# Mutating an antibody against a DUF3990 domain-containing protein, round by round

The target is a DUF3990 domain-containing protein from Candidatus Parcubacteria bacterium.

Target sequence: MTYLYHGSTTQNLKILEPRKRHTPYGEMNASIYATPSPAFAAAHSFPWTTDEGVELNVHGDHIVLTLPIGMKVRLQVPVSIYKVEDTGFVPTVKEITGYTWHTEQPVEIIEEIKYLSVEEAIVRSGGEVKYI

Starting antibody, with VH and VL each numbered sequentially from its first residue: VH: EVQLVQSGAEVKKPGESLKISCKGSGYNFAKSYLGWVRQMPGEGLEWLGIIDIADSDTKYSPSFQGQVTISVDKSINTAYLHWSSLKASDTAMYFCARYKTEGEQLVVLNLGLDPWGQGTLVTVSS VL: EIQMTQSPSTLSASVGDRVTITCRASQSISNNLAWYQQKPGKAPKLLIYKASTLQSGVPSRFSASGSGTEFTLTISGLQPDDFATYYCQQYYSVFTAFGQGTKVEIK

Computed backbone of the complex, before any changes:
Amino acid sequence: MTYLYHGSTTQNLKILEPRKRHTPYGEMNASIYATPSPAFAAAHSFPWTTDEGVELNVHGDHIVLTLPIGMKVRLQVPVSIYKVEDTGFVPTVKEITGYTWHTEQPVEIIEEIKYLSVEEAIVRSGGEVKYI
Amino acid sequence: EVQLVQSGAEVKKPGESLKISCKGSGYNFAKSYLGWVRQMPGEGLEWLGIIDIADSDTKYSPSFQGQVTISVDKSINTAYLHWSSLKASDTAMYFCARYKTEGEQLVVLNLGLDPWGQGTLVTVSS
Amino acid sequence: EIQMTQSPSTLSASVGDRVTITCRASQSISNNLAWYQQKPGKAPKLLIYKASTLQSGVPSRFSASGSGTEFTLTISGLQPDDFATYYCQQYYSVFTAFGQGTKVEIK
């Protein structure tokens, strides 16, 4: 049995619901996205835009989130990492998100791991946060 | 500083080929999306297409499908807009622009275009 | 497919005025709308995204609102630097589209 992880600042969910997304390629069918890496899920639990100087690097199993020190406050938000079974998930088509799986069906949550901050979630999941 | 720098103005004759360039710097060009926008003299803005630079995948406006080719050379952080045979009606200013995006929950959301290149004026006349 | 209609096409206003530009979509685009400023001979500049979020570095006299099919851009306290053409853009569809533009003339 293989598990996937979904990070969100919305806590206390019992089920993940598909949501429609508007990407540069167009409308995606309503989907849930998840990853085999809890650290990668934690790093994607907060929003950031292309000009904010955020970089996410993967070195084998090690995830390093690098961002400006002025963004530290953005990581001080409570977050949950949701554990789900991989049943019904398929790899997301775009290679740039090769750590990403999705499903179009609602998914029951096996476990919710709560953290006081996004930074704590990354670090306790085996990732690293660097400020520049 | 994030910048898109385009090649210089072009004066061409109908039937000639042309490739104009857009070089990105100051950001992770290889993991970005880039669009091309046309502005005919005295007119508004027209979107031509998008390229996902990571895998070179492209989508074109139906109005321009088959009329231009968008490509990229990732080794020099440069995208291109290419005509195999120019027409007088291709006379316009052409902008490249980076897609502003927001990453959240393993999804990349579209937020419009920022920054824009300075533009390349293409004049096609006999 | 999704048509964007701006109004007015041209407006004249004095420094210090409050001006409003309207953009209408042919179908709901939720908040997937951006506003751009373009000065003669220059590239467009992003002002607003997500219908109401001010881009970094844009003066606070610019504001915007709307959702669904109707959107507005407001300039409170018009300045000489605000003479330009303004465009809305829907990015709801991959086949994105711009409004036809609104030229703001300072008079």

No antibody described here was made or tested in a laboratory; the structures are modelled, and every effect on binding is a computed prediction.

## Round 1: VH positions 33 and 99

Two VH mutations came together: tyrosine 33 to phenylalanine, in CDR-H1, and tyrosine 99 to proline, in CDR-H3. In the starting design, Tyr33 packed against the target's Pro24 and Tyr25, while Tyr99 lay against the same Pro24.

The predicted effect was negative, so the starting design remained the incumbent. Both new side chains kept their predecessors' contacts. What disappeared was a salt bridge between VH Arg98 and the target's Asp51. Losing that pairing of opposite charges may have contributed, but the contacts don't show which mutation was responsible.

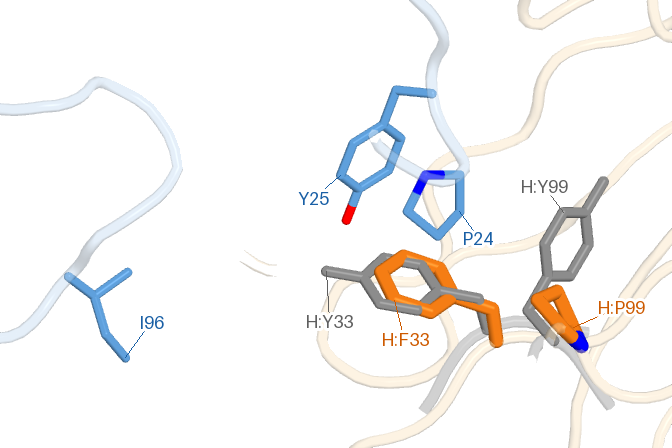
VH tyrosine 33 to phenylalanine and tyrosine 99 to proline, with the old side chains in gray, the new ones in orange, and the target's Pro24, Tyr25 and Ile96 in blue. In every panel, a dashed line is a polar contact in that particular model; the text follows the consensus of the predictions, so the two can differ.

## Round 2: VH position 100

This round changed VH lysine 100 to asparagine, in CDR-H3. Lys100 formed a salt bridge with the target's Asp51, so a positive side chain on the antibody faced a negative one on the target.

The predicted effect was strongly negative, and the incumbent stayed. The model of the mutated complex was too uncertain for its contacts to be read. A likely reason for the drop is charge: asparagine is polar but neutral, so it cannot replace lysine's half of the salt bridge.

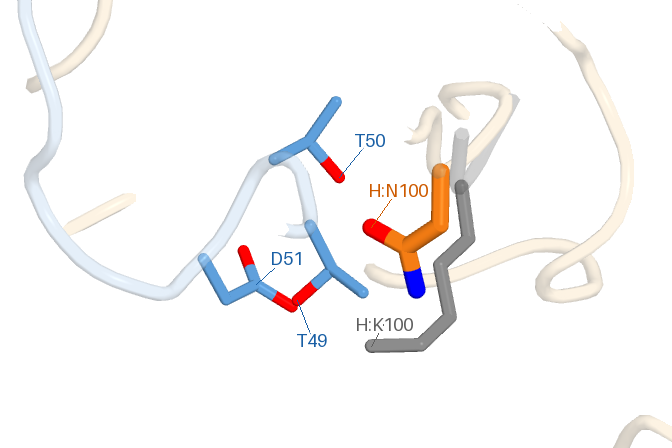
VH lysine 100 to asparagine, laid onto the earlier design's pose, with the target's Thr49, Thr50 and Asp51.

## Round 3: VH position 108

Here VH valine 108 became alanine, in CDR-H3. Val108 sat at the edge of the contact area, only lightly touching the target's His22, Thr23 and Pro24.

The predicted effect was neutral, and the incumbent was kept. Ala108 still grazed Thr23 and Pro24. Elsewhere, VH Asp57 gained a hydrogen bond to the target's Tyr25 and VL Gln55 gained one to Asp51, while VH Glu104 no longer packed against Pro47. Exchanging one small nonpolar side chain for a smaller one probably mattered little where contact was already so light.

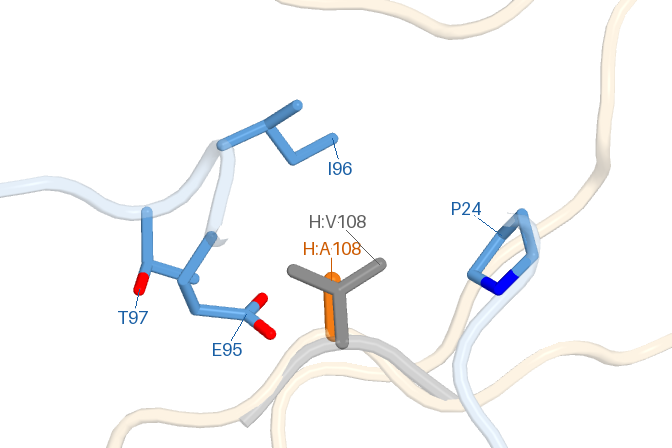
VH valine 108 to alanine, with the target's Pro24, Glu95, Ile96 and Thr97.

## Round 4: VH position 106

The mutation was VH leucine 106 to serine, in CDR-H3. Leu106 made broad contact with the target, packing against Tyr33, Ala34, Thr35, Phe40 and His44.

The model predicted a negative effect, leaving the incumbent in place. Ser106 touched only His44 and Thr100. VH Glu104 gained a salt bridge with the target's Arg19 but lost its packing on Pro47, and VH Gln105 lost a hydrogen bond to Ser8. The likeliest cost is the nonpolar contact given up when a large greasy side chain became a small polar one.

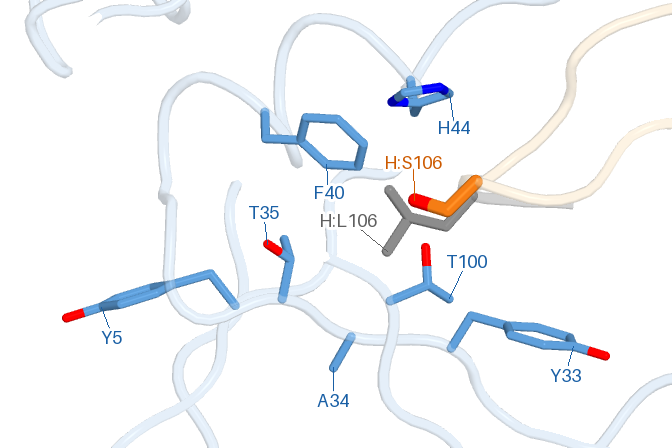
VH leucine 106 to serine, with the target's Tyr5, Tyr33, Ala34, Thr35, Phe40, His44 and Thr100.

## Round 5: VH position 107

Next, VH valine 107 became aspartate, in CDR-H3. Val107 packed against the target's Arg21 and Tyr33.

The predicted effect was strongly negative, and the incumbent held. This happened even though Asp107 still packed against both residues and added a salt bridge with Arg21. Farther away, the salt bridge between VH Arg98 and the target's Asp51 was lost, as was VL Val94's packing on Gly26. One plausible reading is that a charged side chain is costly where a nonpolar one had packed, and that the new salt bridge did not repay the cost.

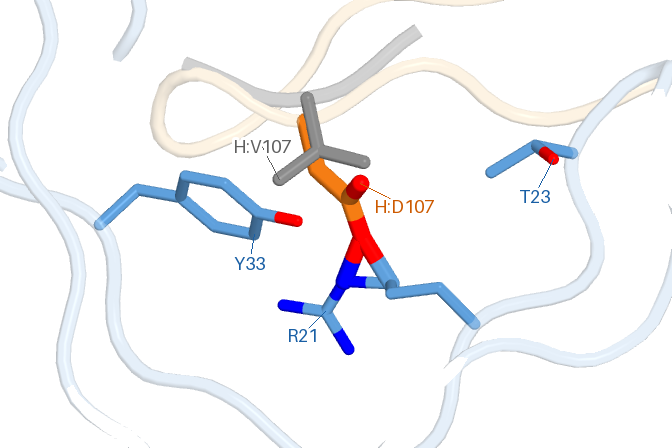
VH valine 107 to aspartate, with the target's Arg21, Thr23 and Tyr33.

## Round 6: VH positions 103 and 107

Two CDR-H3 mutations were combined: VH glycine 103 to valine and valine 107 to isoleucine. Gly103, having no side chain, met the target through a backbone-to-backbone hydrogen bond with Trp48. Val107 packed against Arg21 and Tyr33.

The predicted effect was positive, and the double mutant became the new incumbent. Val103 kept the backbone bond and added packing on Trp48. Ile107 kept both earlier contacts and reached Thr23 as well. The added nonpolar surface at both positions may explain the gain, though the pair was not separated.

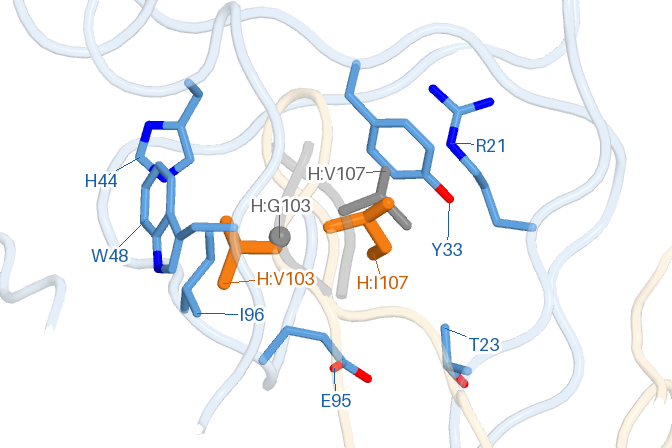
VH glycine 103 to valine and valine 107 to isoleucine, with the target's Arg21, Thr23, Tyr33, His44, Trp48, Glu95 and Ile96.

## Round 7: VH positions 33 and 114

This round joined VH tyrosine 33 to arginine, in CDR-H1, with aspartate 114 to serine, in CDR-H3. Tyr33 packed on the target's Pro24 and Tyr25. Asp114 lay near the target's Asp51, an unfavorable meeting of two negative charges.

The predicted effect was negative, so the Round 6 design stayed the incumbent. Arg33 made a hydrogen bond to Tyr25 but no longer packed on Pro24, and Ser114 had no steady contact. Nearby, VH Ile50 lost its packing on Pro24 and Tyr25, and VH Asp52 lost its packing on Tyr25. Replacing an aromatic side chain with a charged one may have weakened this patch, although the two mutations cannot be judged separately.

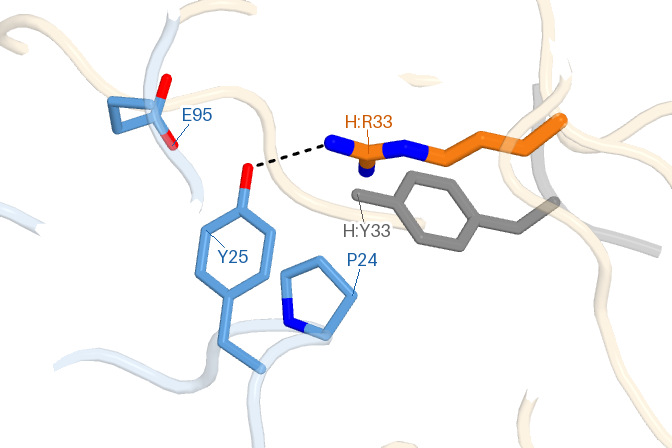
VH tyrosine 33 to arginine, with the target's Pro24, Tyr25 and Glu95.

## Round 8: VH positions 50 and 108

VH isoleucine 50 to methionine, in CDR-H2, was paired with valine 108 to alanine, in CDR-H3. Ile50 packed on the target's Pro24 and Tyr25, and Val108 packed on Pro24.

The predicted effect was positive, and this design became the incumbent. Met50 touched the same two residues as before, while Ala108 made only light contact. VH Thr101 gained a backbone hydrogen bond to Thr50, but VH Lys59 lost its hydrogen bond to the backbone of Tyr25. Since the alanine mutation alone was neutral in Round 3, methionine is the likelier source of the gain. That test used an earlier background, however, and the contacts don't explain the improvement.

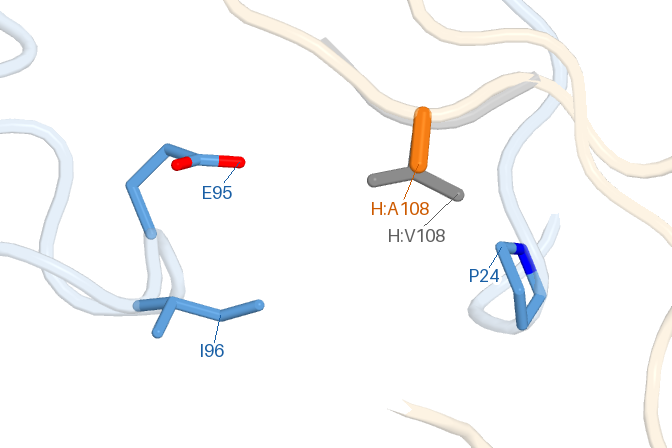
VH valine 108 to alanine, with the target's Pro24, Glu95 and Ile96.

## Round 9: VH positions 99 and 106

Both mutations fell in CDR-H3: VH tyrosine 99 to leucine and leucine 106 to glycine. Tyr99 packed on the target's Pro24. Leu106 still covered Tyr33, Ala34, Thr35, Phe40 and His44.

The predicted effect was neutral, and the incumbent was retained. Leu99 kept the Pro24 contact. Gly106 gave up the side-chain packing but formed a backbone hydrogen bond to His44. VH Glu104 gained a salt bridge with Arg21, while VH Gln105 exchanged hydrogen bonds to Arg19 and Arg21 for one to His6. These gains may have offset the lost packing, but the pairing leaves each mutation's share unknown.

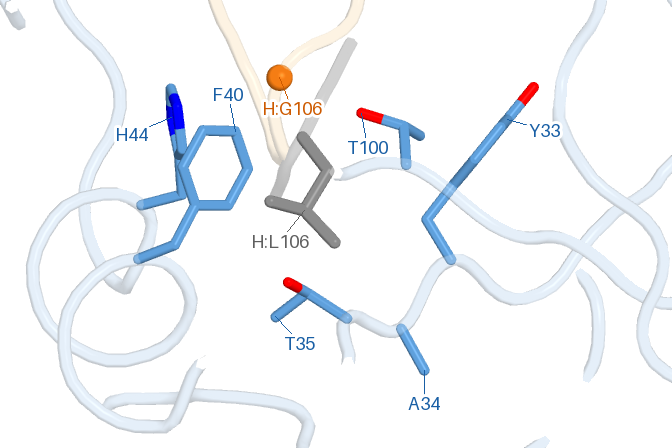
VH leucine 106 to glycine, with the target's Tyr33, Ala34, Thr35, Phe40, His44 and Thr100.

## Round 10: VH position 59

VH lysine 59 became arginine, in CDR-H2. Lys59 packed against the target's Tyr25.

The model saw essentially no change, and the incumbent remained. Arg59 packed on the same tyrosine. The two side chains are both long and positively charged, which probably explains why they looked interchangeable.

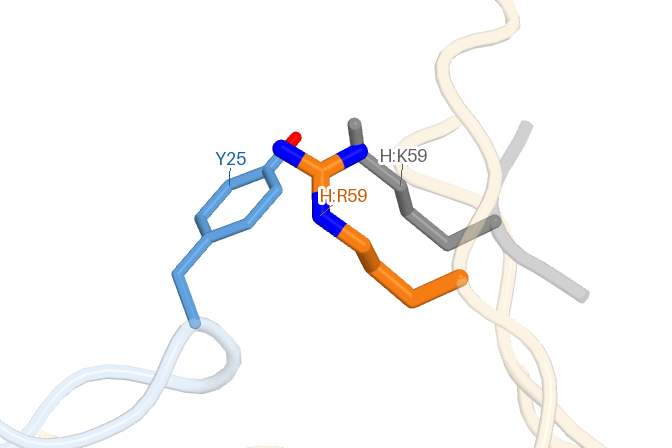
VH lysine 59 to arginine, with the target's Tyr25.

## Round 11: VH positions 52 and 103

This round combined VH aspartate 52 to alanine, in CDR-H2, with valine 103 to asparagine, in CDR-H3. Asp52 packed on the target's Tyr25 and formed a hydrogen bond to it. Val103 packed on His44 and Trp48 and kept its backbone pairing with Trp48.

The predicted effect was negative, leaving the incumbent unchanged. Ala52 had no steady contact with the target. Asn103 kept the backbone pairing and the Trp48 packing but lost His44. A salt bridge between VH Glu104 and the target's Arg19 also vanished. Alanine's small, nonpolar side chain cannot replace aspartate's polar link to Tyr25, a plausible cost, but asparagine may share the blame.

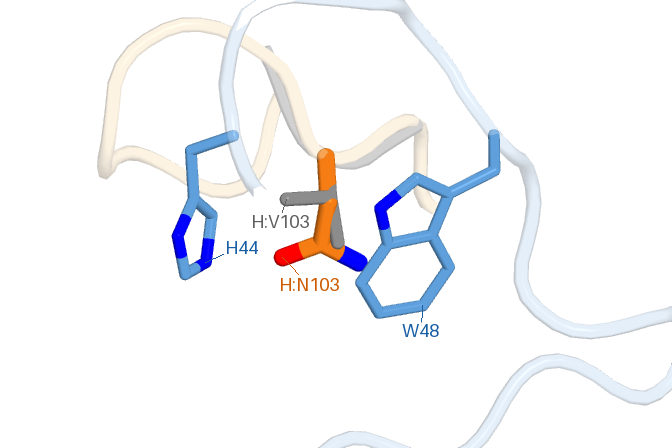
VH valine 103 to asparagine, with the target's His44 and Trp48.

## Round 12: VH position 31 and VL position 92

One mutation was made in each chain: VH lysine 31 to glutamate, in CDR-H1, and VL tyrosine 92 to asparagine, in CDR-L3. Lys31 only brushed the target's Leu56, Asn57 and Ile96. Tyr92 packed on His22 and made a hydrogen bond to Glu27.

The predicted effect was neutral, so the incumbent stayed. Glu31 merely grazed Ile96. Asn92 formed a hydrogen bond to His22 in place of the tyrosine's contacts. Polar asparagine may have made up for some of what was lost, but with both mutations present, opposing effects could also have cancelled.

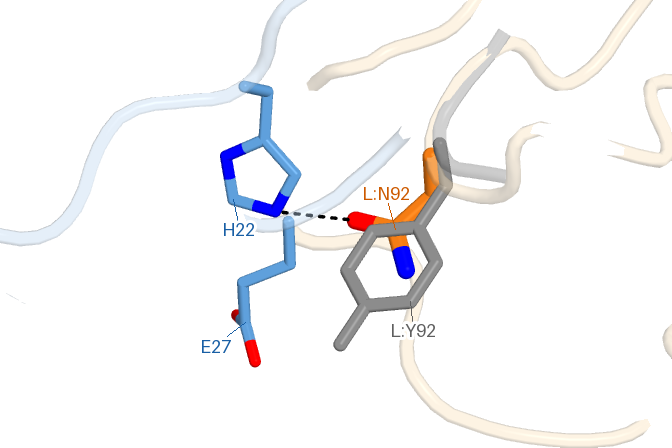
VL tyrosine 92 to asparagine, with the target's His22 and Glu27.

## Round 13: VH position 103

VH valine 103 was changed to tyrosine, in CDR-H3. Val103 packed on the target's His44 and Trp48, beside its backbone hydrogen bond with Trp48.

The predicted effect was negative, and the incumbent was not replaced. Tyr103 preserved the backbone bond and the Trp48 packing, but not the contact with His44. Tyrosine is much bulkier than valine, so it may be a poorer fit here; its aromatic ring brought no new contact with the target.

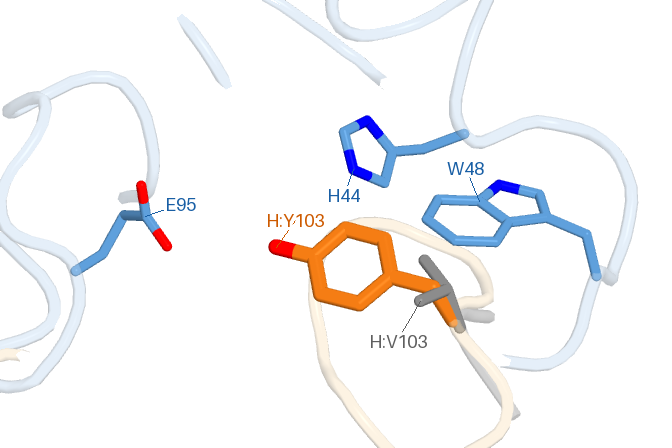
VH valine 103 to tyrosine, with the target's His44, Trp48 and Glu95.

## Round 14: VH position 106

VH leucine 106 to serine, the mutation from Round 4, was made again, now alongside the changes accumulated in Rounds 6 and 8. Leu106 packed on the same target residues as before: Tyr33, Ala34, Thr35, Phe40 and His44.

This time the predicted effect was positive, and the serine design became the new incumbent. Ser106 packed on Phe40 and His44 and made a hydrogen bond to Thr100. VH Glu104 gained a salt bridge with Arg21 and packing on Pro47, while VH Asp57 lost its salt bridge with Lys94. Serine's polar contact, together with the packing it retained, may have compensated for leucine's lost surface. Why the balance changed between backgrounds is not settled by the contacts.

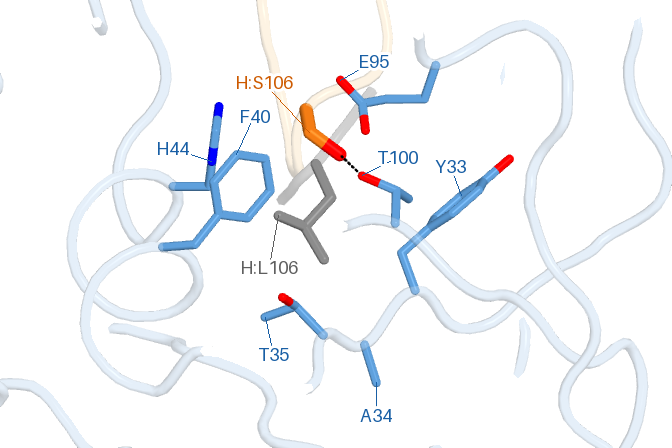
VH leucine 106 to serine, with the target's Tyr33, Ala34, Thr35, Phe40, His44, Glu95 and Thr100.

## Round 15: VH position 109 and VL position 92

VH leucine 109 to tyrosine, in CDR-H3, was combined with VL tyrosine 92 to phenylalanine, in CDR-L3. Leu109 packed on the target's Arg21. Tyr92 packed on His22 and formed a hydrogen bond to Glu27.

The predicted effect was negative, and the incumbent stood. Tyr109 kept its packing and added a hydrogen bond to Arg21. Phe92 packed on His22 and Glu27 but, lacking a hydroxyl group, lost the hydrogen bond. The salt bridge between VH Glu104 and Arg21 also disappeared, which may have hurt, but neither mutation can be singled out.

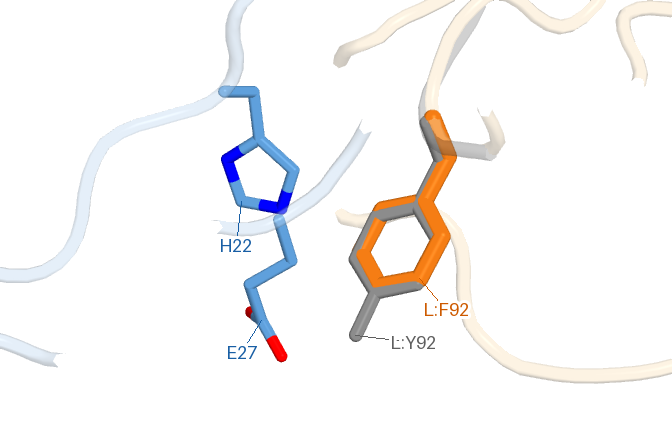
VL tyrosine 92 to phenylalanine, with the target's His22 and Glu27.

## The final design

The best design overall was the one from Round 14. It carries five VH mutations relative to the start: isoleucine 50 to methionine, glycine 103 to valine, leucine 106 to serine, valine 107 to isoleucine and valine 108 to alanine. The predicted improvement over the starting antibody is large.

Final antibody, VH and VL: VH: EVQLVQSGAEVKKPGESLKISCKGSGYNFAKSYLGWVRQMPGEGLEWLGMIDIADSDTKYSPSFQGQVTISVDKSINTAYLHWSSLKASDTAMYFCARYKTEVEQSIALNLGLDPWGQGTLVTVSS VL: EIQMTQSPSTLSASVGDRVTITCRASQSISNNLAWYQQKPGKAPKLLIYKASTLQSGVPSRFSASGSGTEFTLTISGLQPDDFATYYCQQYYSVFTAFGQGTKVEIK

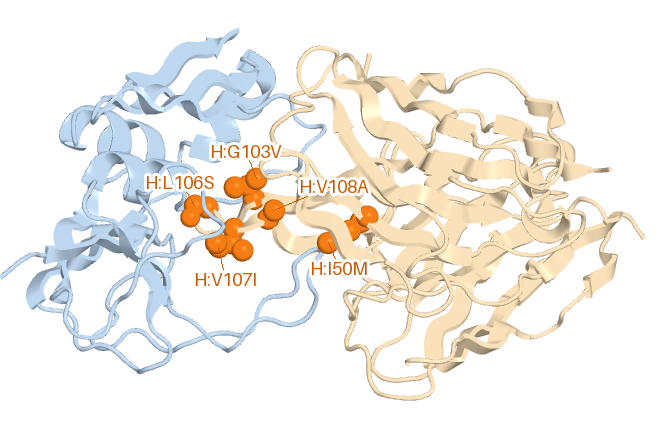
The whole final complex, with the target in pale blue, the antibody in pale orange, and the side chains that differ from the start as orange spheres.

## What this target wants from a binder

The predictions favor a nonpolar and aromatic surface over the target's Pro24 and Tyr25. VH Tyr33, Met50 and Tyr99 supply it in the final model. Arginine at 33 did poorly, though it arrived with a second mutation. Position 99 accepted leucine in a neutral pair, while proline there belonged to a losing one.

Charge matters nearby. VH Lys100 should stay positive opposite the target's Asp51, since neutral asparagine brought a large predicted loss. The target's Lys94 faces VH Asp52 and Asp55. Keeping Asp52 looks sensible, although its alanine test was confounded, and Asp55 was never varied.

In the middle of CDR-H3, position 107 favors a nonpolar side chain such as valine or isoleucine, and aspartate is the clearest thing to avoid. At 103, valine was favored over tyrosine, while backbone pairing with the target's Trp48 persisted with every side chain modelled there. Position 106 depends on its surroundings: serine was unfavorable in the starting design but favorable in the later one, so a mutation rejected once can merit another try after its neighbors change.

Other positions look more forgiving. VH 59 took lysine or arginine equally well, and alanine at 108 cost nothing noticeable. VL 92 may tolerate asparagine, but both of its tests included a mutation in VH, so that lesson remains tentative.